# Single-residue changes in a nanobody against a bacterial GP-PDE domain-containing protein

The target is a bacterial GP-PDE domain-containing protein.

Target sequence: MNIPRPELVIHRVNERARLADIPRHFGAEIDLRAEGSKLVLNHDPFKGGEYFTDWLDGYQHGLLVLNIKEAGIEAEVIRLVEARGIKRFFLLDVEFPYIYRASRAGERRIAMRYSEDEAIETVLNYHTKIDWVWIDSNTRLPLDHKTVAALQGFSTCLVCPERWGRPADIPAYAAQMRKLSFQPSAVMTALSHATTWMNALAAPVTTESIAT

Starting nanobody, numbered sequentially along the chain: EVQLVESGGGLVQPGGSLRLSCAASGFSVEYTAISWVRQAPGKGLEWIGRIIIEDLKFYNPSLKSLVTISRDNSKNTLYLQMNSLRAEDTATYYCARFGNNNRTGSSYDLSRYAYWGQGTTVTVSS

Structure prediction before any mutation:
Amino acid sequence: MNIPRPELVIHRVNERARLADIPRHFGAEIDLRAEGSKLVLNHDPFKGGEYFTDWLDGYQHGLLVLNIKEAGIEAEVIRLVEARGIKRFFLLDVEFPYIYRASRAGERRIAMRYSEDEAIETVLNYHTKIDWVWIDSNTRLPLDHKTVAALQGFSTCLVCPERWGRPADIPAYAAQMRKLSFQPSAVMTALSHATTWMNALAAPVTTESIAT
Amino acid sequence: EVQLVESGGGLVQPGGSLRLSCAASGFSVEYTAISWVRQAPGKGLEWIGRIIIEDLKFYNPSLKSLVTISRDNSKNTLYLQMNSLRAEDTATYYCARFGNNNRTGSSYDLSRYAYWGQGTTVTVSS
């Protein structure tokens, strides 16, 4: 049985015009805020943005990552996404009180963060309650044999190192993950780095030892 | 090669207890998330529970009071203790683990399990 390659999710696709330039087999990550009675797309506060409902109409791309920048909008975001028949999504950066309540009420399409500074033990407490882990690589890939074991059973999205100014780390991260026998479910990256990621993740596993 | 072999099934009276074993080879039970799953005759697969690293355990809420999962890392073996057994607990019991893959979906999604044992049958009958 073939193991699928990680899906690429394009970072910060907060404008419909930008979404139109992205190949449809990629996913998209967007930043959601409230402005009055409407939901708008912007990473930054107090700057307005494109209306979420206008952006969302006709969405045909891959995995949709919904970065929640304001507590209290989660249910409306989910309602709008579901009303359009979109099934492949998760909420990102939701506040912990929401994670606590919603996961226990059966909402699993939520990501918990894991990073150098965000403990794996908190993620383990939510095993079976949430489906996603967002893996951030602030200064390094925060994976080893034990953390990979802890991530079993979750869907995972890796935040790319080029987001932190280290695009040269992309091949090294791919190699490190292969050494750990770990494949994330998705990688969030910039469109300009998508080919680099696809090549690095597609590289065949070549043993360092020669088969003799 | 990765293998899982269940044992300990058999005939037991209602109200009785039984401990099932899952002997693993080709990988360490200490660092592997392993589930117990059962299939009653004529029914679909039902997830019972899972043990993961740090001996954290998660159970199907409908079965939580009836079962306990444990493991013995020195024997590379997982256990399912079942108590107060009822006729409806008659089933084939499997242990299963995830592959090293990047599939998405709920951890309850049985299509995500790559390795299964052959199963051991428990019959609860007078």
């Amino acid at each position: 049985m073939n193991i699928p390659r990680p899906e690429l999710v394009i970072h910060r696709v907060n404008e419909r015009a930008r979404l139109a330039d992205i190949p449809r087999h990629f996913g998209a990550e967007i930043d959601l805020r409230a402005e009055g009675s409407k939901l708008v797309l912007n990473h930054d506060p107090f700057k307005g943005g494109e209306y979420f409902t206008d952006w969302l109409d006709g969405y045909q791309h891959g995995l949709l990552v919904l970065n929640i920048k304001e507590a209290g909008i989660e249910a409306e975001v989910i309602r709008l996404v579901e009303a359009r028949g979109i099934k492949r999504f998760f909420l990102l950066d939701v506040e912990f009180p929401y994670i606590y309540r919603a996961s226990r009420a059966g909402e699993r399409r939520i990501a918990m963060r894991y990073s150098e500074d965000e403990a794996i033990e908190t993620v383990l407490n939510y095993h079976t309650k949430i489906d996603w882990v967002w893996i951030d690589s602030n200064t390094r890939l925060p994976l080893d044999h034990k953390t990979v074991a802890a991530l079993q059973g979750f869907s995972t999205c890796l935040v790319c190192p080029e987001r932190w100014g280290r695009p040269a780390d992309i091949p090294a991260y791919a190699a490190q993950m292969r050494k750990l026998s770990f494949q994330p479910s998705a990688v969030m990256t910039a469109l300009s780095h998508a080919t680099t990621w696809m090549n690095a993740l597609a590289a065949p596993v070549t043993t360092e030892s020669i088969a003799t | 090669e990765v293998q899982l072999v269940e044992s300990g099934g058999g005939l037991v009276q209602p109200g009785g207890s039984l401990r099932l074993s899952c002997a693993a080879s080709g990988f360490s039970v200490e660092y592997t998330a392993i589930s117990w799953v059962r299939q009653a005759p004529g029914k679909g697969l039902e997830w019972i529970g899972r043990i993961i690293i740090e001996d954290l355990k998660f159970y199907n809420p409908s079965l939580k009071s009836l079962v306990t999962i444990s493991r013995d890392n020195s024997k590379n073996t997982l256990y399912l203790q079942m108590n107060s057994l009822r006729a409806e607990d008659t089933a084939t019991y499997y242990c299963a683990r995830f592959g090293n893959n990047n599939r998405t979906g709920s951890s309850y999604d049985l299509s995500r399990y790559a390795y299964w044992g052959q199963g051991t049958t428990v019959t609860v009958s007078s």

All statements about binding rest on calculations made from predicted structures, so neither the structures nor the outcomes are measured.

## 1. Phenylalanine 58 to tryptophan

Changing binder phenylalanine 58 to tryptophan in CDR2 is strongly disfavored by the calculation. In the starting nanobody, which serves as the working design, Phe58 rests against target loop residues His127 and Thr128. The mutant cannot be placed reliably on the target, possibly because the larger indole ring does not fit against this loop.

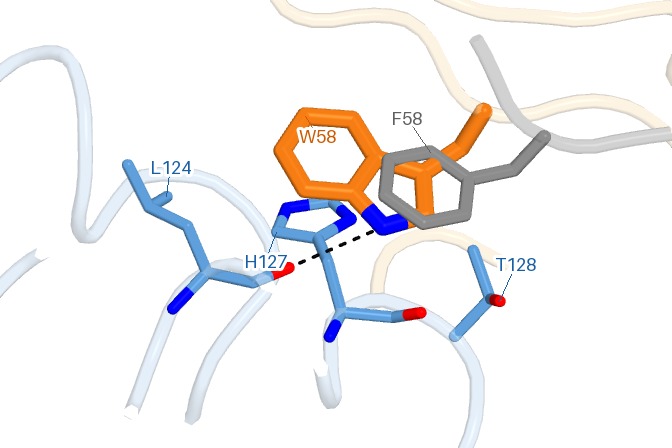
Phenylalanine 58 to tryptophan, with the old side chain in gray, the new one in orange, and target Leu124, His127 and Thr128 in blue. Throughout, dashed lines are the polar contacts of just the one model drawn; the discussion ignores those that don't recur across predictions.

## 2. Arginine 103 to histidine

The CDR3 mutant arginine 103 to histidine comes out behind in the prediction. Arg103 only grazes target Pro4, Ser155 and Ser185, yet with histidine the binding geometry becomes uncertain. Such light contacts do not explain the loss.

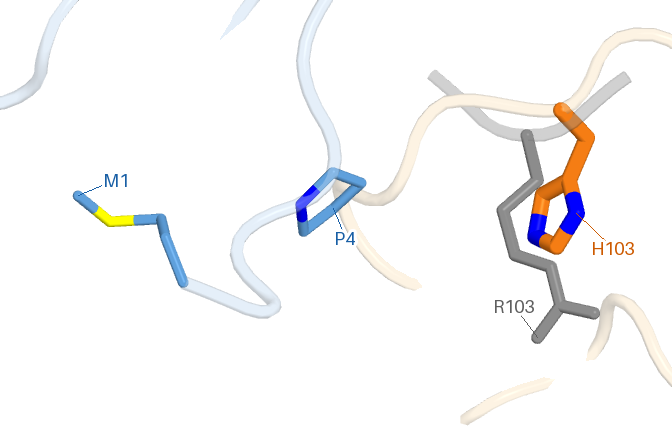
Arginine 103 to histidine, shown with target Met1 and Pro4.

## 3. Arginine 103 to glutamate

Changing arginine 103 to glutamate leaves the prediction about level, and arginine is retained. Glu103 still brushes target Ser155 and Ser185, though no longer Pro4. Positive charge therefore seems unnecessary here, and a flexible side chain may be easier to accommodate than the histidine ring.

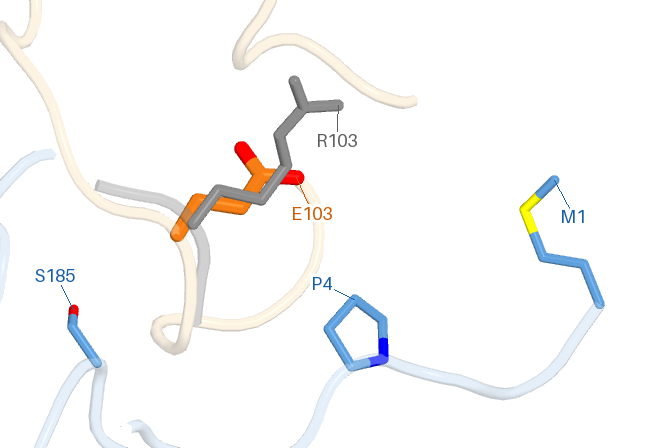
Arginine 103 to glutamate, shown with target Met1, Pro4 and Ser185.

## 4. Phenylalanine 98 to histidine

With phenylalanine 98 changed to histidine in CDR3, the modelled interface deteriorates sharply. Phe98 lies over target Gln152 and Gly153, whereas the mutant yields no dependable complex. Glycine leaves the loop backbone accessible to a flat hydrophobic ring, and the smaller, more polar imidazole may cover it poorly.

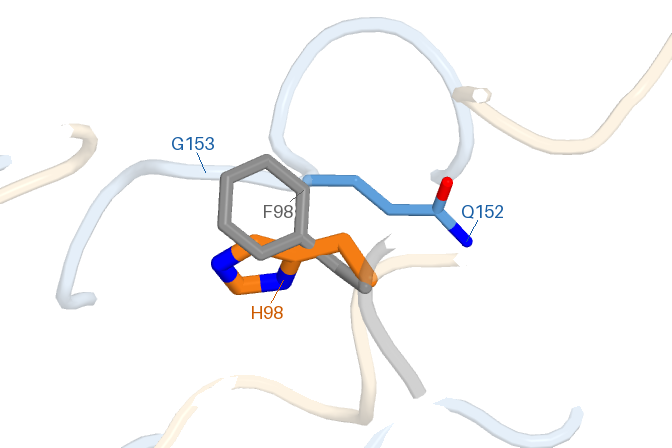
Phenylalanine 98 to histidine, with target Gln152 and Gly153.

## 5. Serine 106 to glutamate

The change of serine 106 to glutamate, also in CDR3, comes out far behind in the prediction. Ser106 is just within reach of target Arg108 and Asp131, and the mutant has no well-defined position on the target. Although glutamate could in principle pair with the arginine, its bulk or repulsion from the aspartate may dominate.

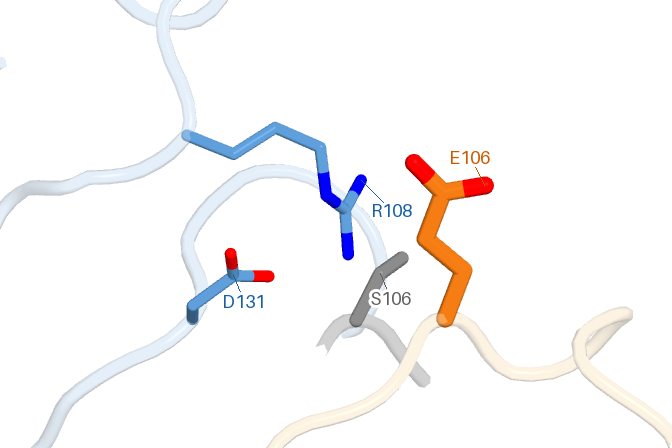
Serine 106 to glutamate, with target Arg108 and Asp131.

## 6. Phenylalanine 98 to serine

The calculation heavily disfavors changing phenylalanine 98 to serine. The ring that covers target Gln152 and Gly153 is removed, and no convincing arrangement of the complex emerges. A small hydroxyl side chain probably offers too little surface to replace it.

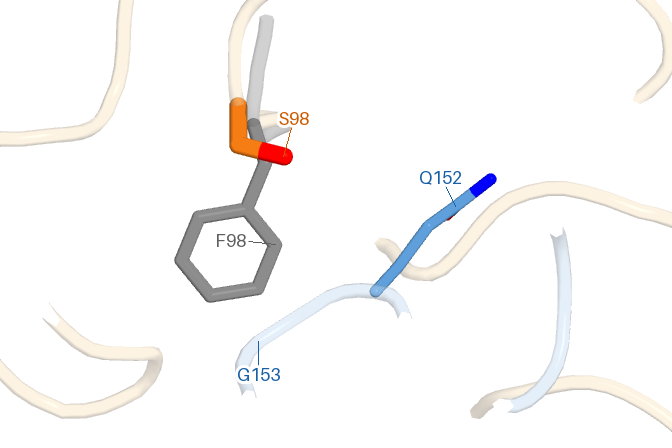
Phenylalanine 98 to serine, superimposed on the working design's pose, with target Gln152 and Gly153.

## 7. Isoleucine 53 to valine

Shortening isoleucine 53 to valine in CDR2 makes the modelled interface deteriorate. Ile53 sits against Ala149 and Ala150 in a target helix. Valine keeps these partners and adds target Leu124, while binder Ala33 gains contact with target Gln152. The added contacts do not account for the result, although isoleucine may fill the space over the small alanines more completely.

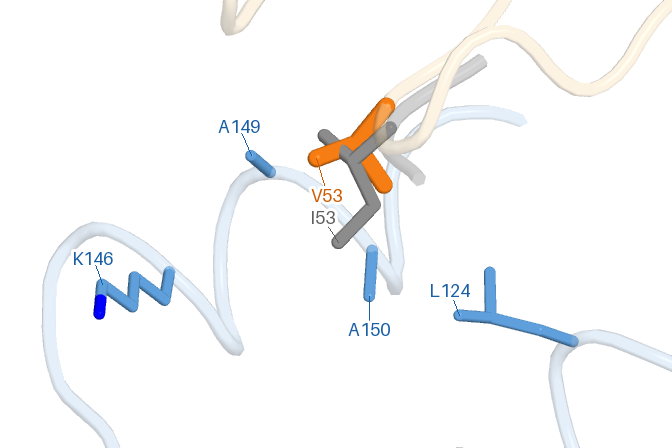
Isoleucine 53 to valine, with target Leu124, Lys146, Ala149 and Ala150.

## 8. Phenylalanine 98 to leucine

The mutant phenylalanine 98 to leucine falls far behind the working design in the prediction. The packing against target Gln152 and Gly153 gives way to an unreliable model of the complex. Taken with histidine and serine, leucine suggests that neither a ring nor hydrophobicity is enough alone, and that this site prefers the combination found in phenylalanine.

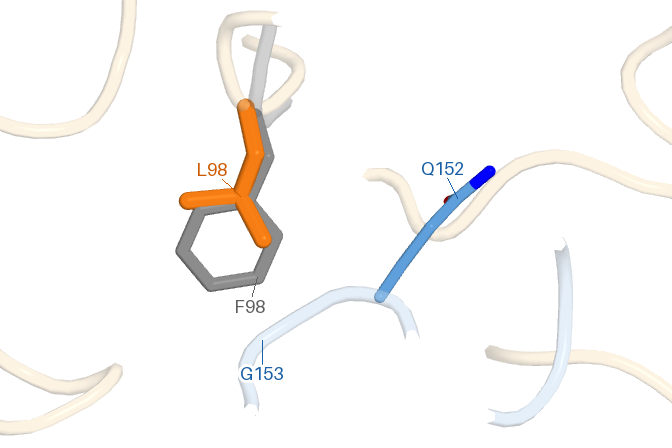
Phenylalanine 98 to leucine, with target Gln152 and Gly153.

## 9. Tyrosine 108 to phenylalanine

Changing binder tyrosine 108 to phenylalanine in CDR3 is favored by the calculation. Either ring lies against target Arg108 and Thr128, so the contacts alone do not explain the gain. One possibility is that the tyrosine hydroxyl is partly shielded from water without a hydrogen bond to compensate. Phe108 enters the working design.

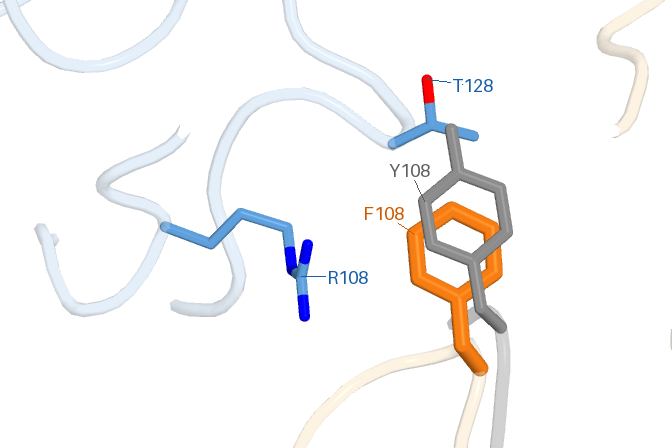
Binder tyrosine 108 to phenylalanine, with target Arg108 and Thr128.

## 10. Serine 107 to threonine

When the adjacent serine 107 is changed to threonine, the modelled interface improves. Ser107 simply rests on target Gly153. Thr107 hydrogen-bonds to the backbone of that glycine, and its own backbone bonds to target Asp131. Threonine keeps the hydroxyl and adds a methyl branch, which may restrict this part of CDR3 to a suitable geometry. The change is carried forward with Phe108.

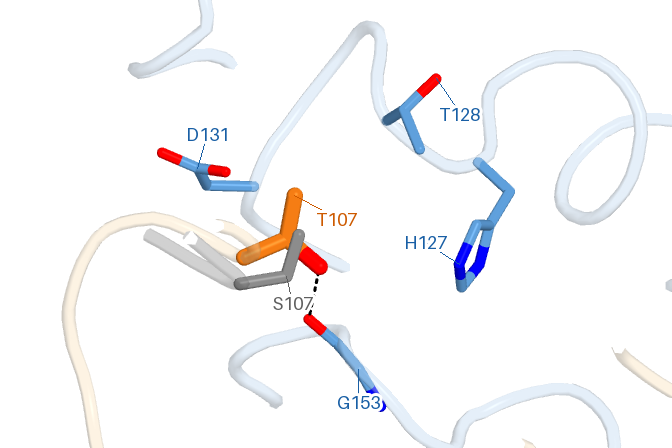
Serine 107 to threonine, with target His127, Thr128, Asp131 and Gly153.

## 11. Threonine 32 to serine

In CDR1, threonine 32 to serine is disfavored by the calculation. Both residues make only marginal contact with target Gln152, but the mutant loses the hydrogen bond from the backbone of binder Tyr31 to that glutamine. Threonine may thus act indirectly by holding the neighboring backbone in place, and it is retained.

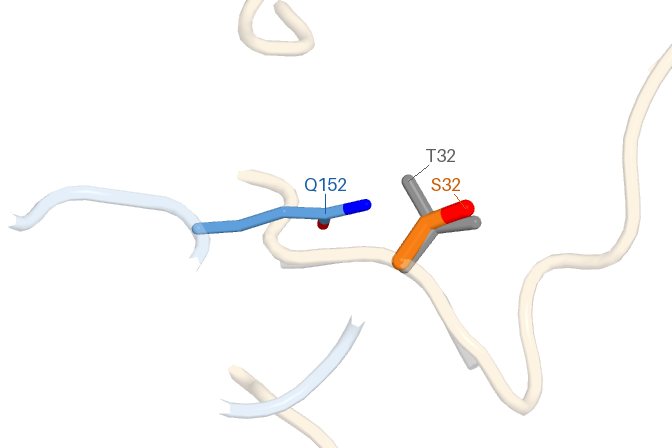
Threonine 32 to serine, with target Gln152.

## 12. Alanine 33 to threonine

Changing alanine 33 to threonine in CDR1 causes a large deterioration of the modelled interface. In the working design, Ala33 fits against target Gln152 and hydrogen-bonds to it through the binder backbone. The mutant's placement is uncertain, plausibly because a branched side chain obstructs this close approach.

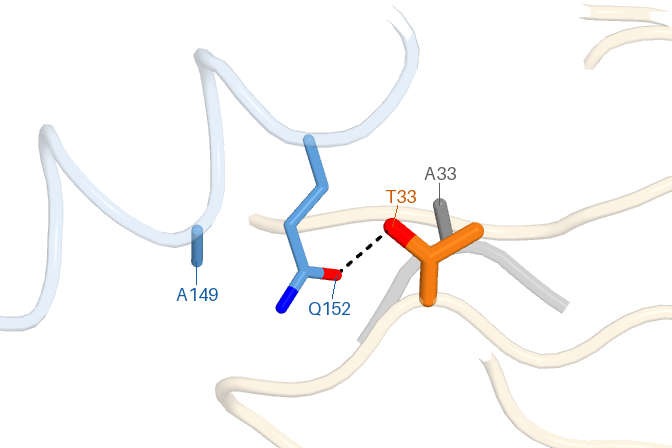
Alanine 33 to threonine, with target Ala149 and Gln152.

## 13. Asparagine 101 to phenylalanine

The CDR3 mutant asparagine 101 to phenylalanine comes out roughly even in the prediction. Asn101 only skims target Gln183, whereas Phe101 spreads across target Pro4, Arg5, Pro6 and Gln183. Binder Asn102 also gains packing against target Thr156 and a hydrogen bond to its backbone, while binder Arg50 loses its packing against target His127. The gains and the loss may offset each other, so broader contact need not bring a predicted advantage. The working design keeps Asn101.

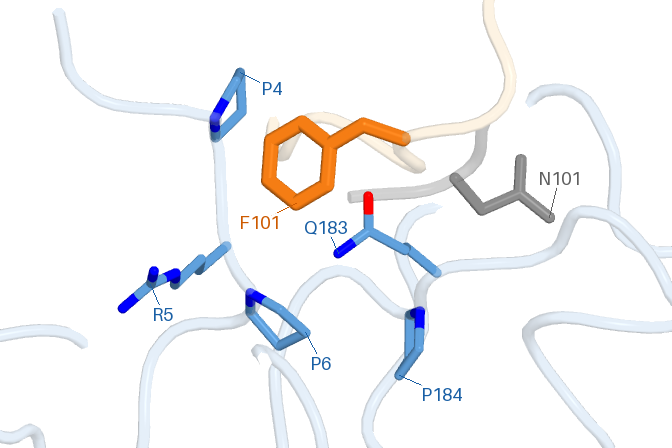
Asparagine 101 to phenylalanine, with the earlier binder superimposed on the new pose and target Pro4, Arg5, Pro6, Gln183 and Pro184 drawn.

## 14. Serine 106 to proline

Serine 106 to proline is strongly disfavored by the calculation. In the current working design Ser106 hydrogen-bonds to target Arg108, and the mutant gives no trustworthy binding geometry. Proline removes the hydroxyl and constrains the backbone. Since glutamate also fares poorly, this position may need a small polar residue that leaves the shape of CDR3 undisturbed.

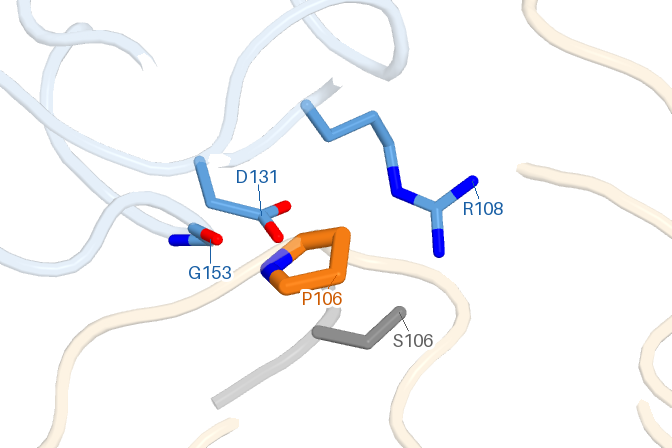
Serine 106 to proline, superimposed on the working design's pose, with target Arg108, Asp131 and Gly153.

## 15. Glutamate 54 to tryptophan

Changing glutamate 54 to tryptophan in CDR2 puts the mutant ahead in the prediction. Glu54 forms a salt bridge with target Lys146, while Trp54 lies against Ile120, Leu124 and Lys146 on the target's helices. Binder Ile53, which touches target Leu124 in the working design, exchanges that contact for Lys146. Covering this largely nonpolar patch with an indole probably outweighs the lost charge pair, and Trp54 is kept.

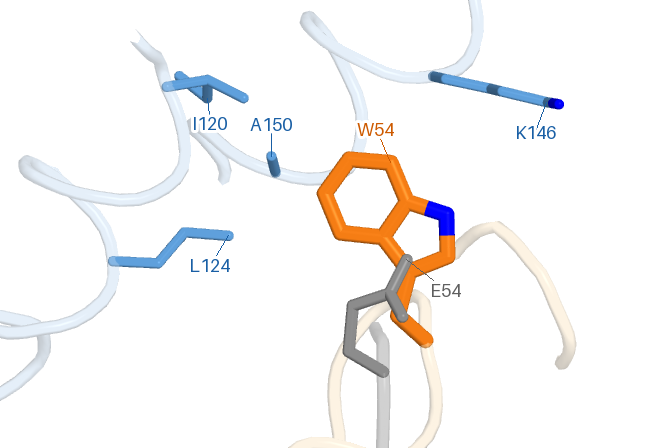
Glutamate 54 to tryptophan, with target Ile120, Leu124, Lys146 and Ala150.

## Final design and target preferences

The best design of the series combines Trp54, Thr107 and Phe108. It comes out far ahead of the starting nanobody in the prediction, and its interface is modelled with confidence.

Final sequence: EVQLVESGGGLVQPGGSLRLSCAASGFSVEYTAISWVRQAPGKGLEWIGRIIIWDLKFYNPSLKSLVTISRDNSKNTLYLQMNSLRAEDTATYYCARFGNNNRTGSTFDLSRYAYWGQGTTVTVSS

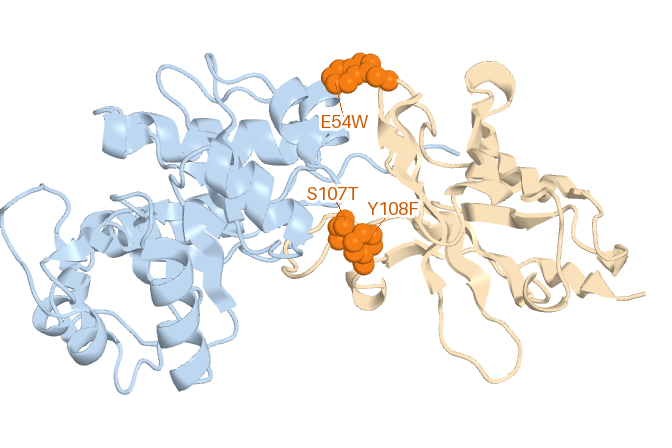
The final complex, with the target in pale blue, the binder in pale orange, and the side chains that differ from the start as orange spheres.

The predictions favor hydrophobic side chains matched in size and shape to each site. Binder Trp54 and Ile53 cover the helical surface formed by target Ile120, Leu124, Lys146, Ala149 and Ala150. On the target's loops, phenylalanine is the preferred residue among those tried: at binder position 58 against His127 and Thr128, at 98 against Gln152 and Gly153, and at 108 against Arg108 and Thr128.

Much of the polar recognition involves backbone atoms, and here the calculation favors compact residues. Binder Thr32 and Ala33 suit the approach to target Gln152, Ser106 suits the space beside target Arg108, and Thr107 links target Asp131 and Gly153. Binder Arg50 and Arg112 supply further hydrogen bonds, although no mutant tests them.

Glutamate at binder position 103 and phenylalanine at 101 are tolerated without predicted benefit. The predictions argue against shortening Thr32 or Ile53 and against histidine at 103. They argue most strongly against enlarging Ala33 or Phe58, placing glutamate or proline at 106, and replacing Phe98 with histidine, serine or leucine.